# Varying a nanobody against a YlmC/YmxH family sporulation protein

The surface this nanobody covers is an exposed strand with a glycine-rich, acidic loop leading into it, flanked by hydrophobic side chains and a lysine. It belongs to a YlmC/YmxH family sporulation protein from Eubacteriales. Every structure and outcome here is computed, and none rests on a binding measurement.

Target sequence: MERFSTLREKQVINICDGKCIGHVFDLVLDCHCGAVCALVVPGCSRLRSYLFGGGEDVVIPWNKVVKIGEDVILVELDHHTPMR

Starting nanobody: QVQLQESGGGLVQAGGSLRLSCAASGSTSDINAMGWYRQAPGKEREFVAGIYSFGSTNYADSVKGRFTISRDNAKNTVYLQMNSLKPEDTAVYYCAVSQSYVYSRRGLREEYIDYWGQGTQVTVSS

The two are predicted to dock like this:
Amino acid sequence: MERFSTLREKQVINICDGKCIGHVFDLVLDCHCGAVCALVVPGCSRLRSYLFGGGEDVVIPWNKVVKIGEDVILVELDHHTPMR
Amino acid sequence: QVQLQESGGGLVQAGGSLRLSCAASGSTSDINAMGWYRQAPGKEREFVAGIYSFGSTNYADSVKGRFTISRDNAKNTVYLQMNSLKPEDTAVYYCAVSQSYVYSRRGLREEYIDYWGQGTQVTVSS
């Protein structure tokens, strides 16, 4: 059981490359059944996004979440869709 | 590898309508966004409309209110309903697919496109 407030405090780490993606700031929900469909993480630092016309987020489908730990969320964002 | 098959282009008089379709096949499980770009002769390719797997849509200002993008997730097919067509809508329309996890409020950015269709000609006569 996780509260969204505690979920947001965790670092999101991509196990494919070991990089920290950031922290969860939003969720995509299926309101018909109340299911979480995706985690939303800001795509770059808030300052860089703000200064350079940001508004890009990383949307992580729920089926790519490997583990929700105490301090981290592990995700598996494979190389089928590399960011450029 | 993803393959794209566009259909629905053609010649239509101004004020008319067309519906474009683009079916994706191959490695389709990781498609996160689909959309349409267009290129008129002598112009740069421009974004028209995009739809993300979670349902969010974006449109170029020039087509808002006239074009509607939709997606059939079961068929991995995207549609572009084009109403109230104008001669300036004449272009080759390209289906575009992204497997990127990046969502952009400004629409589906060209740099995140992984696969392109061959294009379908839309010609709007005056």

Numbering runs sequentially along each chain, without an antibody scheme. In the starting model, the binder's CDR3 residues Y101, Y103 and R105 pair backbone to backbone with target V59, D57 and G55, while binder V102, R109 and Y112 gather around target E56. In CDR2, F54 rests on target V28 and V59, and in CDR1, D30 forms a salt bridge with target K64.

A script chooses the changes, all in the binder. Each variant is built on and compared with the current lead, initially the starting nanobody.

## Y103L/R106A/E110T

Is Y103L/R106A/E110T predicted to enhance binding?

Result: No, it is predicted to reduce binding. In the lead, Y103 lies against target V59, R106 grazes target G53 and G54, and E110 has no lasting contact. The variant cannot be placed reliably, so the responsible change is unclear.

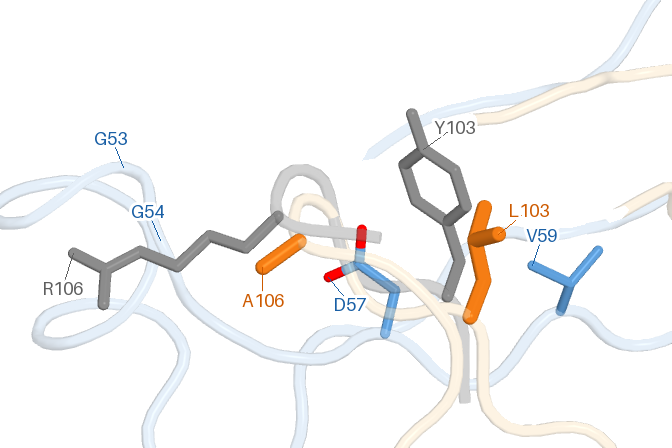
Y103L and R106A near target G53, G54, D57 and V59, with old side chains gray, new ones orange and target residues blue. Throughout, dashed lines are the polar contacts of just the one model drawn; some don't hold up in repeat predictions, and the text doesn't count them.

## Q99V/S100D

Does Q99V/S100D reduce predicted binding?

Result: Yes, it reduces it. Neither CDR3 residue holds a consistent target contact in the lead, and the variant's position is uncertain. The contacts offer no explanation.

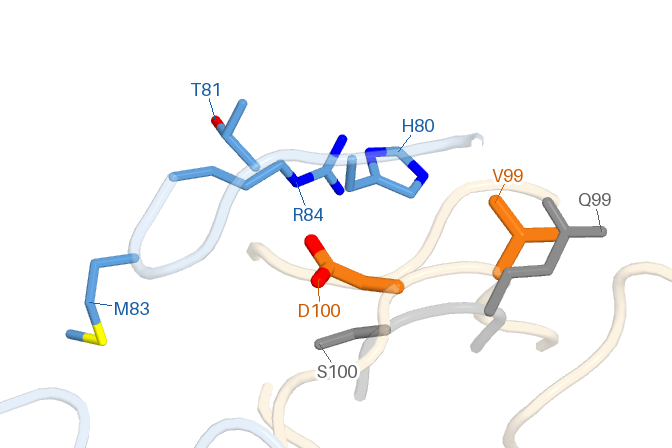
Q99V and S100D near target H80, T81, M83 and R84.

## Y101F/S104R

What is the expected effect of Y101F/S104R?

Result: It is expected to diminish binding. Y101 nestles against target P61, K64 and L77, while S104 only brushes target G55 and E56. No dependable model emerges, and either the missing hydroxyl or the bulky arginine could be responsible.

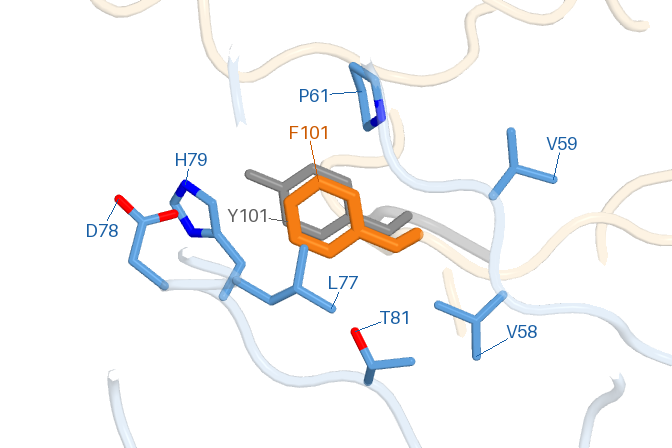
Y101F beside target V59, P61, L77 and D78.

## Y103R/R105Y/R109G

Would you expect Y103R/R105Y/R109G to loosen the binder's hold?

Result: No, it is predicted to tighten it, and this variant becomes the current lead. R103 keeps the backbone bond to target D57 and the contact with V59, and adds a salt bridge to D57. Y105 retains the backbone bond to target G55 and now also leans on and hydrogen-bonds to D57.

Fuller engagement of that aspartate may outweigh the salt bridges lost from binder R109 to target E56 and from binder D30 to target K64. No single change can take the credit.

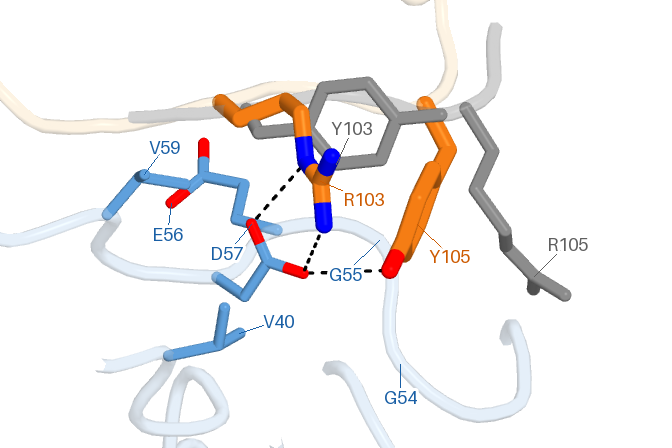
Y103R and R105Y near target G55, E56, D57 and V59.

## D30E/I113R

Does D30E/I113R enhance binding in the model?

Result: No, it sharply reduces predicted binding. D30 now touches and hydrogen-bonds to target H79, while I113 has no regular partner. Glutamate's extra length might spoil that fit, but without a trustworthy placement the new arginine is equally suspect.

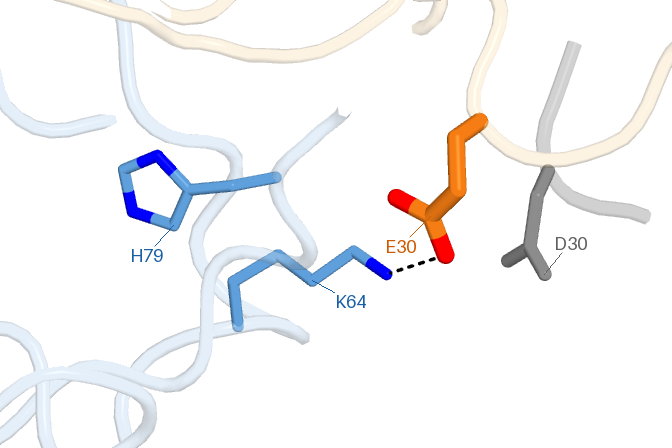
D30E near target K64 and H79.

## S104G/Y112E

Is S104G/Y112E predicted to reduce binding?

Result: Yes, by a large margin. S104 only skims the target loop, but Y112 rests on target E56 and hydrogen-bonds to it. The variant finds no reliable position. Glutamate could repel E56, and glycine could make CDR3 too flexible.

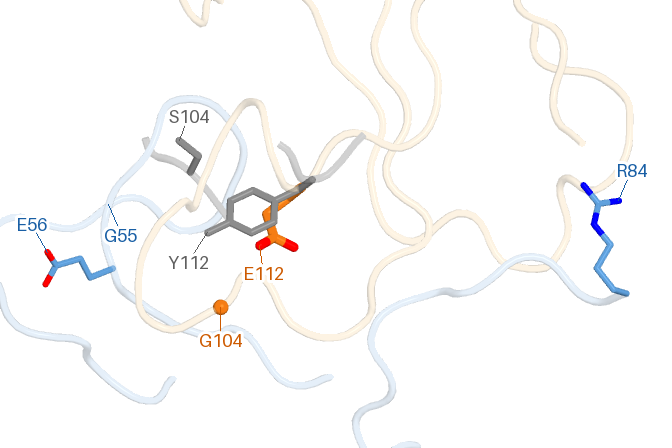
S104G and Y112E near target G55, E56 and R84.

## A33Y/R103L

In short, what should we expect from A33Y/R103L?

Result: It is expected to enhance binding, and it becomes the current lead. L103 gives up the salt bridge to target D57 but keeps the backbone bond, and touches target V40 as well as V59. Leucine plausibly suits these greasy valines, although its earlier appearance in Y103L/R106A/E110T shows it is no guarantee.

Elsewhere, binder D30 regains its salt bridge to target K64, S100 meets target H80, and Y101 adds a backbone bond to H80. Position 33 has no stable target contact before or after, though an indirect contribution is possible.

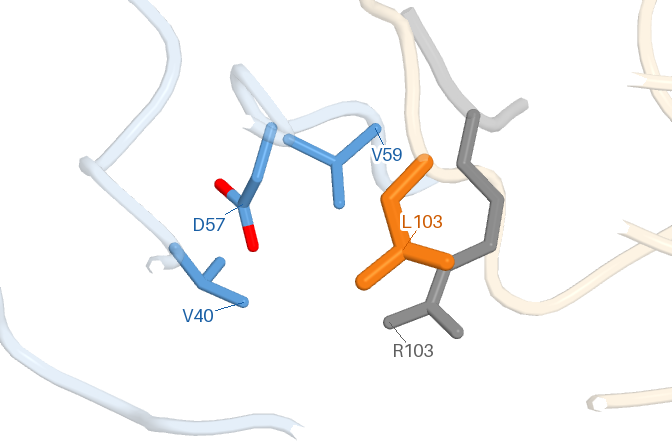
R103L beside target V40, D57 and V59.

## Y101L/Y105F

Would you expect Y101L/Y105F to loosen the hold?

Result: Yes, the predicted hold is much looser. In the lead, Y101 sits among target P61, K64, L77, H79 and T81 and hydrogen-bonds to D78, while Y105 hydrogen-bonds to target D57. Both hydroxyls and one aromatic ring are removed, which may explain why the variant cannot be placed convincingly.

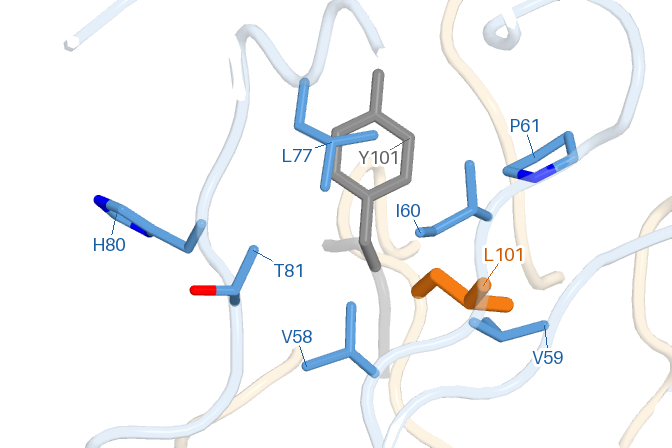
Y101L near target V59, P61, L77 and H80, with the variant laid onto the earlier design's pose.

## Y101E/Y112N

Is Y101E/Y112N predicted to enhance binding?

Result: No, predicted binding falls steeply, and no reliable arrangement emerges. Glutamate would bring a negative charge to the site of Y101, near target L77 and D78. Asparagine may be too short to reach target E56 as Y112 does.

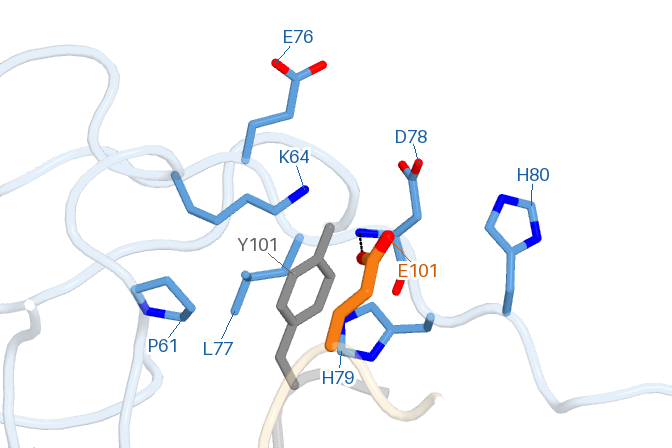
Y101E among target P61, K64, L77, D78 and H79.

## L103Y/Y105R

Does L103Y/Y105R reduce computed binding?

Result: Yes, greatly. Both positions return to their starting residues. Y103 keeps its contacts with target D57 and V59 but misses V40, and R105 leaves target G55 and D57 to graze Y50. Binder D30 also loses target K64, and binder F54 loses target V28 and A38, suggesting a shift across the interface.

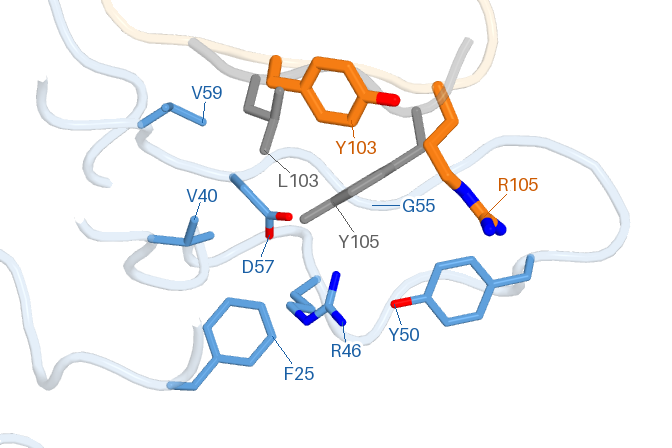
L103Y and Y105R near target V40, Y50, G55, D57 and V59.

## L103I/Y105W/Y112M

What is the expected effect of L103I/Y105W/Y112M?

Result: It is expected to diminish binding severely. The changes alter the side chains facing target V40, V59, D57 and E56 all at once. Isoleucine branches nearer the backbone, tryptophan is larger, and methionine lacks a hydroxyl, but the model is too uncertain to tell which matters.

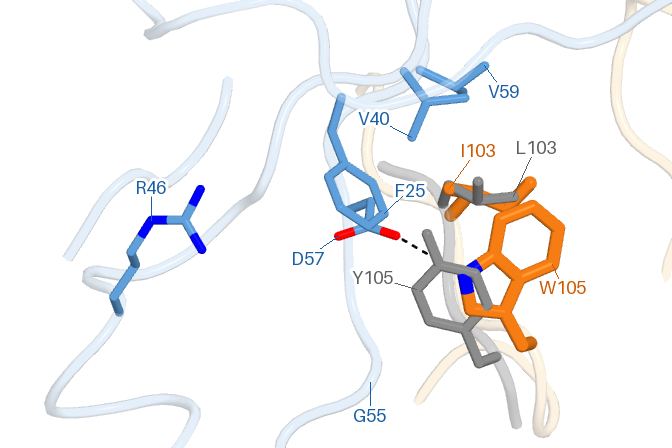
L103I and Y105W near target V40, G55, D57 and V59.

## Y101F/S104Y

Would you expect Y101F/S104Y to loosen the hold?

Result: Yes, it is predicted to loosen greatly, with no credible placement. Phenylalanine keeps the ring of Y101 but lacks the hydroxyl that likely bonds to target D78. Tyrosine also adds bulk where S104 just skims target G55, so the hydroxyl's value is not isolated.

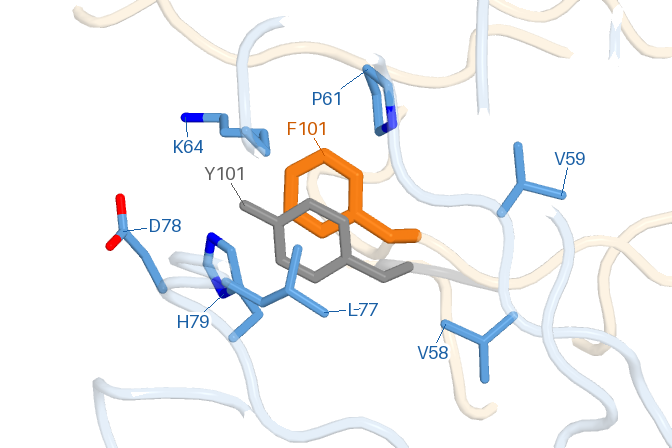
Y101F beside target P61, K64, L77, D78 and H79.

## S100V/V102R/Y105S

Is S100V/V102R/Y105S predicted to enhance binding?

Result: No, it strongly reduces predicted binding. Position 100 moves from target H80 to T81. R102 hydrogen-bonds to the backbone of target E56 but drops valine's contact with P82, and S105 leaves target D57, only brushing G55.

Although binder F54 gains target P61, binder Y101 loses its bonds to target D78 and H80 and its contact with T81. That disturbance may account for much of the drop.

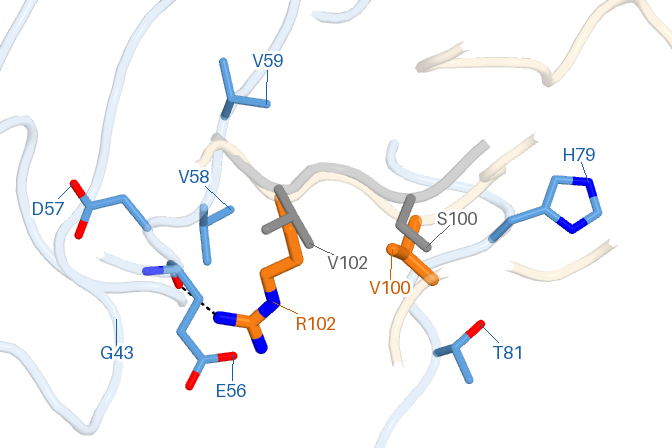
S100V and V102R near target E56, H79 and T81.

## D30S/S98A

Is D30S/S98A predicted to reduce binding?

Result: Yes, it reduces it. S30 still touches target H79 but loses the hydrogen bond to it and the salt bridge to target K64. Those losses apparently outweigh removing a negative charge near target D78. Position 98 makes no persistent contact in either form.

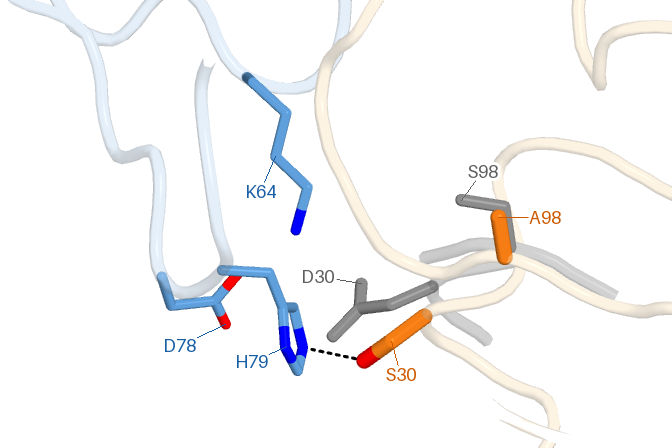
D30S and S98A, with target K64, D78 and H79.

## D30N/S104W/Y105K

What should we expect from D30N/S104W/Y105K?

Result: It is expected to diminish binding greatly. Asparagine lacks the charge D30 offers target K64, tryptophan may crowd target G55, and lysine replaces the ring lying on target D57. With the binder's position unresolved, these remain possibilities.

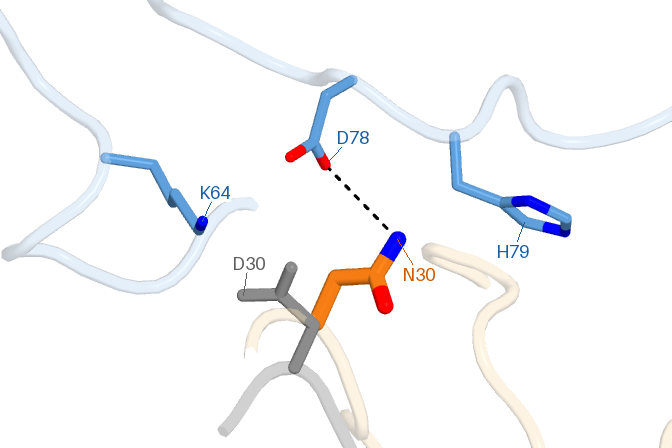
D30N near target K64, D78 and H79.

## S100W

Would you expect S100W to loosen the hold?

Result: No, it is predicted to tighten it, giving a new current lead. Serine touches only target H80, whereas tryptophan spreads across H80, T81 and P82. This change stands alone, so the gain belongs to it, probably because the broad ring covers more of the target's C-terminal loop.

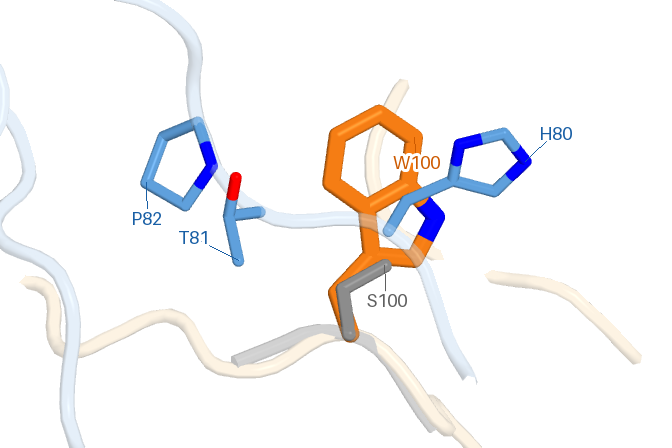
S100W against target H80, T81 and P82.

## D30G/F54P

Does D30G/F54P enhance modelled binding?

Result: No, it reduces it. G30 loses the salt bridge to target K64 and the hydrogen bond to H79, which it now scarcely reaches. P54 keeps target V28 and A38 but loses V59. A new bond from binder R106 to the backbone of target G53 apparently cannot compensate.

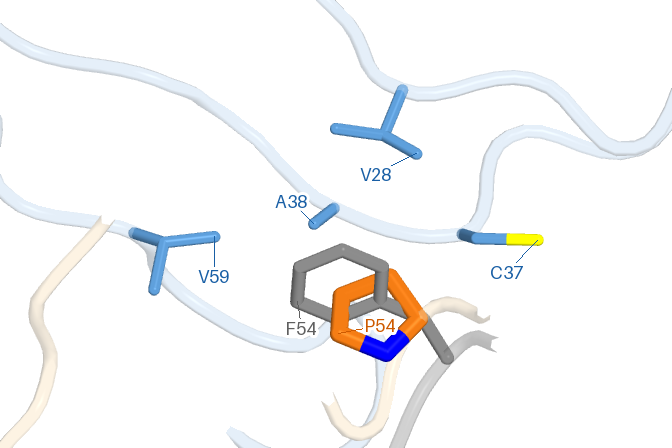
F54P near target V28, C37, A38 and V59.

## Y101G

Is Y101G predicted to reduce binding?

Result: Yes, drastically, and the binder can no longer be placed with confidence. Glycine removes the whole side chain lying among target P61, K64, L77, H79 and T81. Its flexibility may also undermine the backbone bonds to target V59 and H80. As a lone change, it points to Y101 as an anchor.

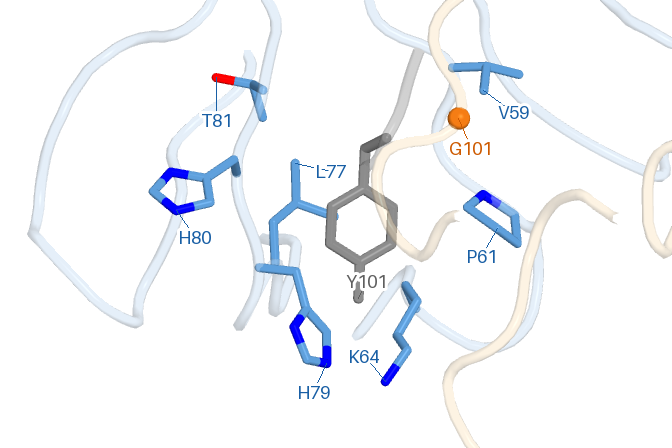
Y101G near target V59, P61, K64, L77 and H80, with the variant laid onto the earlier design's pose.

## Y105K

What is the expected effect of Y105K?

Result: It is expected to have little or no effect, and the current lead stays. Y105 touches and hydrogen-bonds to target D57, whereas K105 settles on no partner. The contacts do not explain this tolerance, which cautions against blaming position 105 alone for earlier losses.

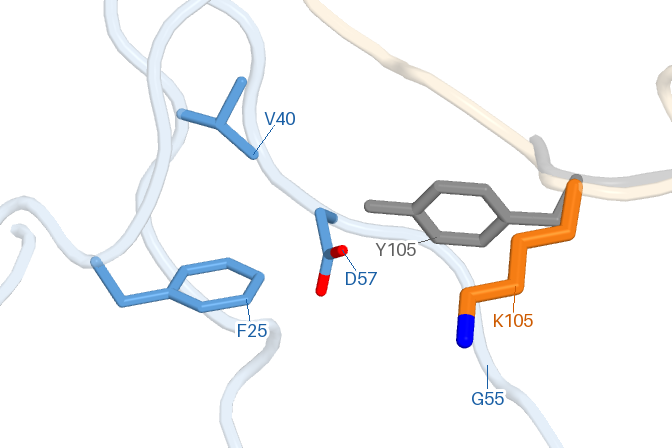
Y105K near target F25, V40, G55 and D57.

## The resulting design

The best design is the S100W variant, which carries A33Y/S100W/Y103L/R105Y/R109G relative to the start. It is predicted to bind far better than the starting nanobody, with moderate confidence in the modelled interface.

Final sequence: QVQLQESGGGLVQAGGSLRLSCAASGSTSDINYMGWYRQAPGKEREFVAGIYSFGSTNYADSVKGRFTISRDNAKNTVYLQMNSLKPEDTAVYYCAVSQWYVLSYRGLGEEYIDYWGQGTQVTVSS

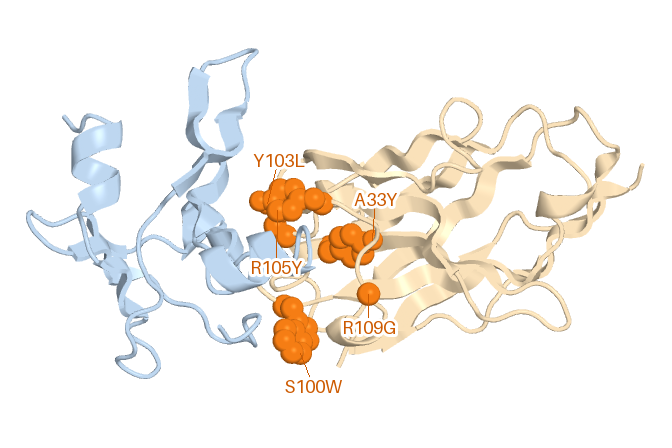
The whole final complex, with the target pale blue, the binder pale orange and side chains that differ from the start as orange spheres.

## What this target wants from a binder

The predictions favor a CDR3 that pairs its backbone with target D57, V59 and H80, anchored by tyrosine at binder position 101. Beside it, they favor a broad aromatic side chain at 100 to cover target H80 through P82. These positions have the clearest evidence, since each was changed alone.

Combined changes suggest leucine at binder position 103 for target V40 and V59, phenylalanine at 54 for target V28, A38 and V59, aspartate at 30 for target K64 and H79, and tyrosine at 112 for target E56. Binder position 105 is more forgiving, with tyrosine and lysine faring about equally.

The predictions argue against replacing binder Y101 or stripping the charge from D30. Every variant that altered S104 or Y112 also fared worse, though always alongside other changes. Finally, they give no reason to preserve every salt bridge, since designs improved while giving up those to target E56 and D57.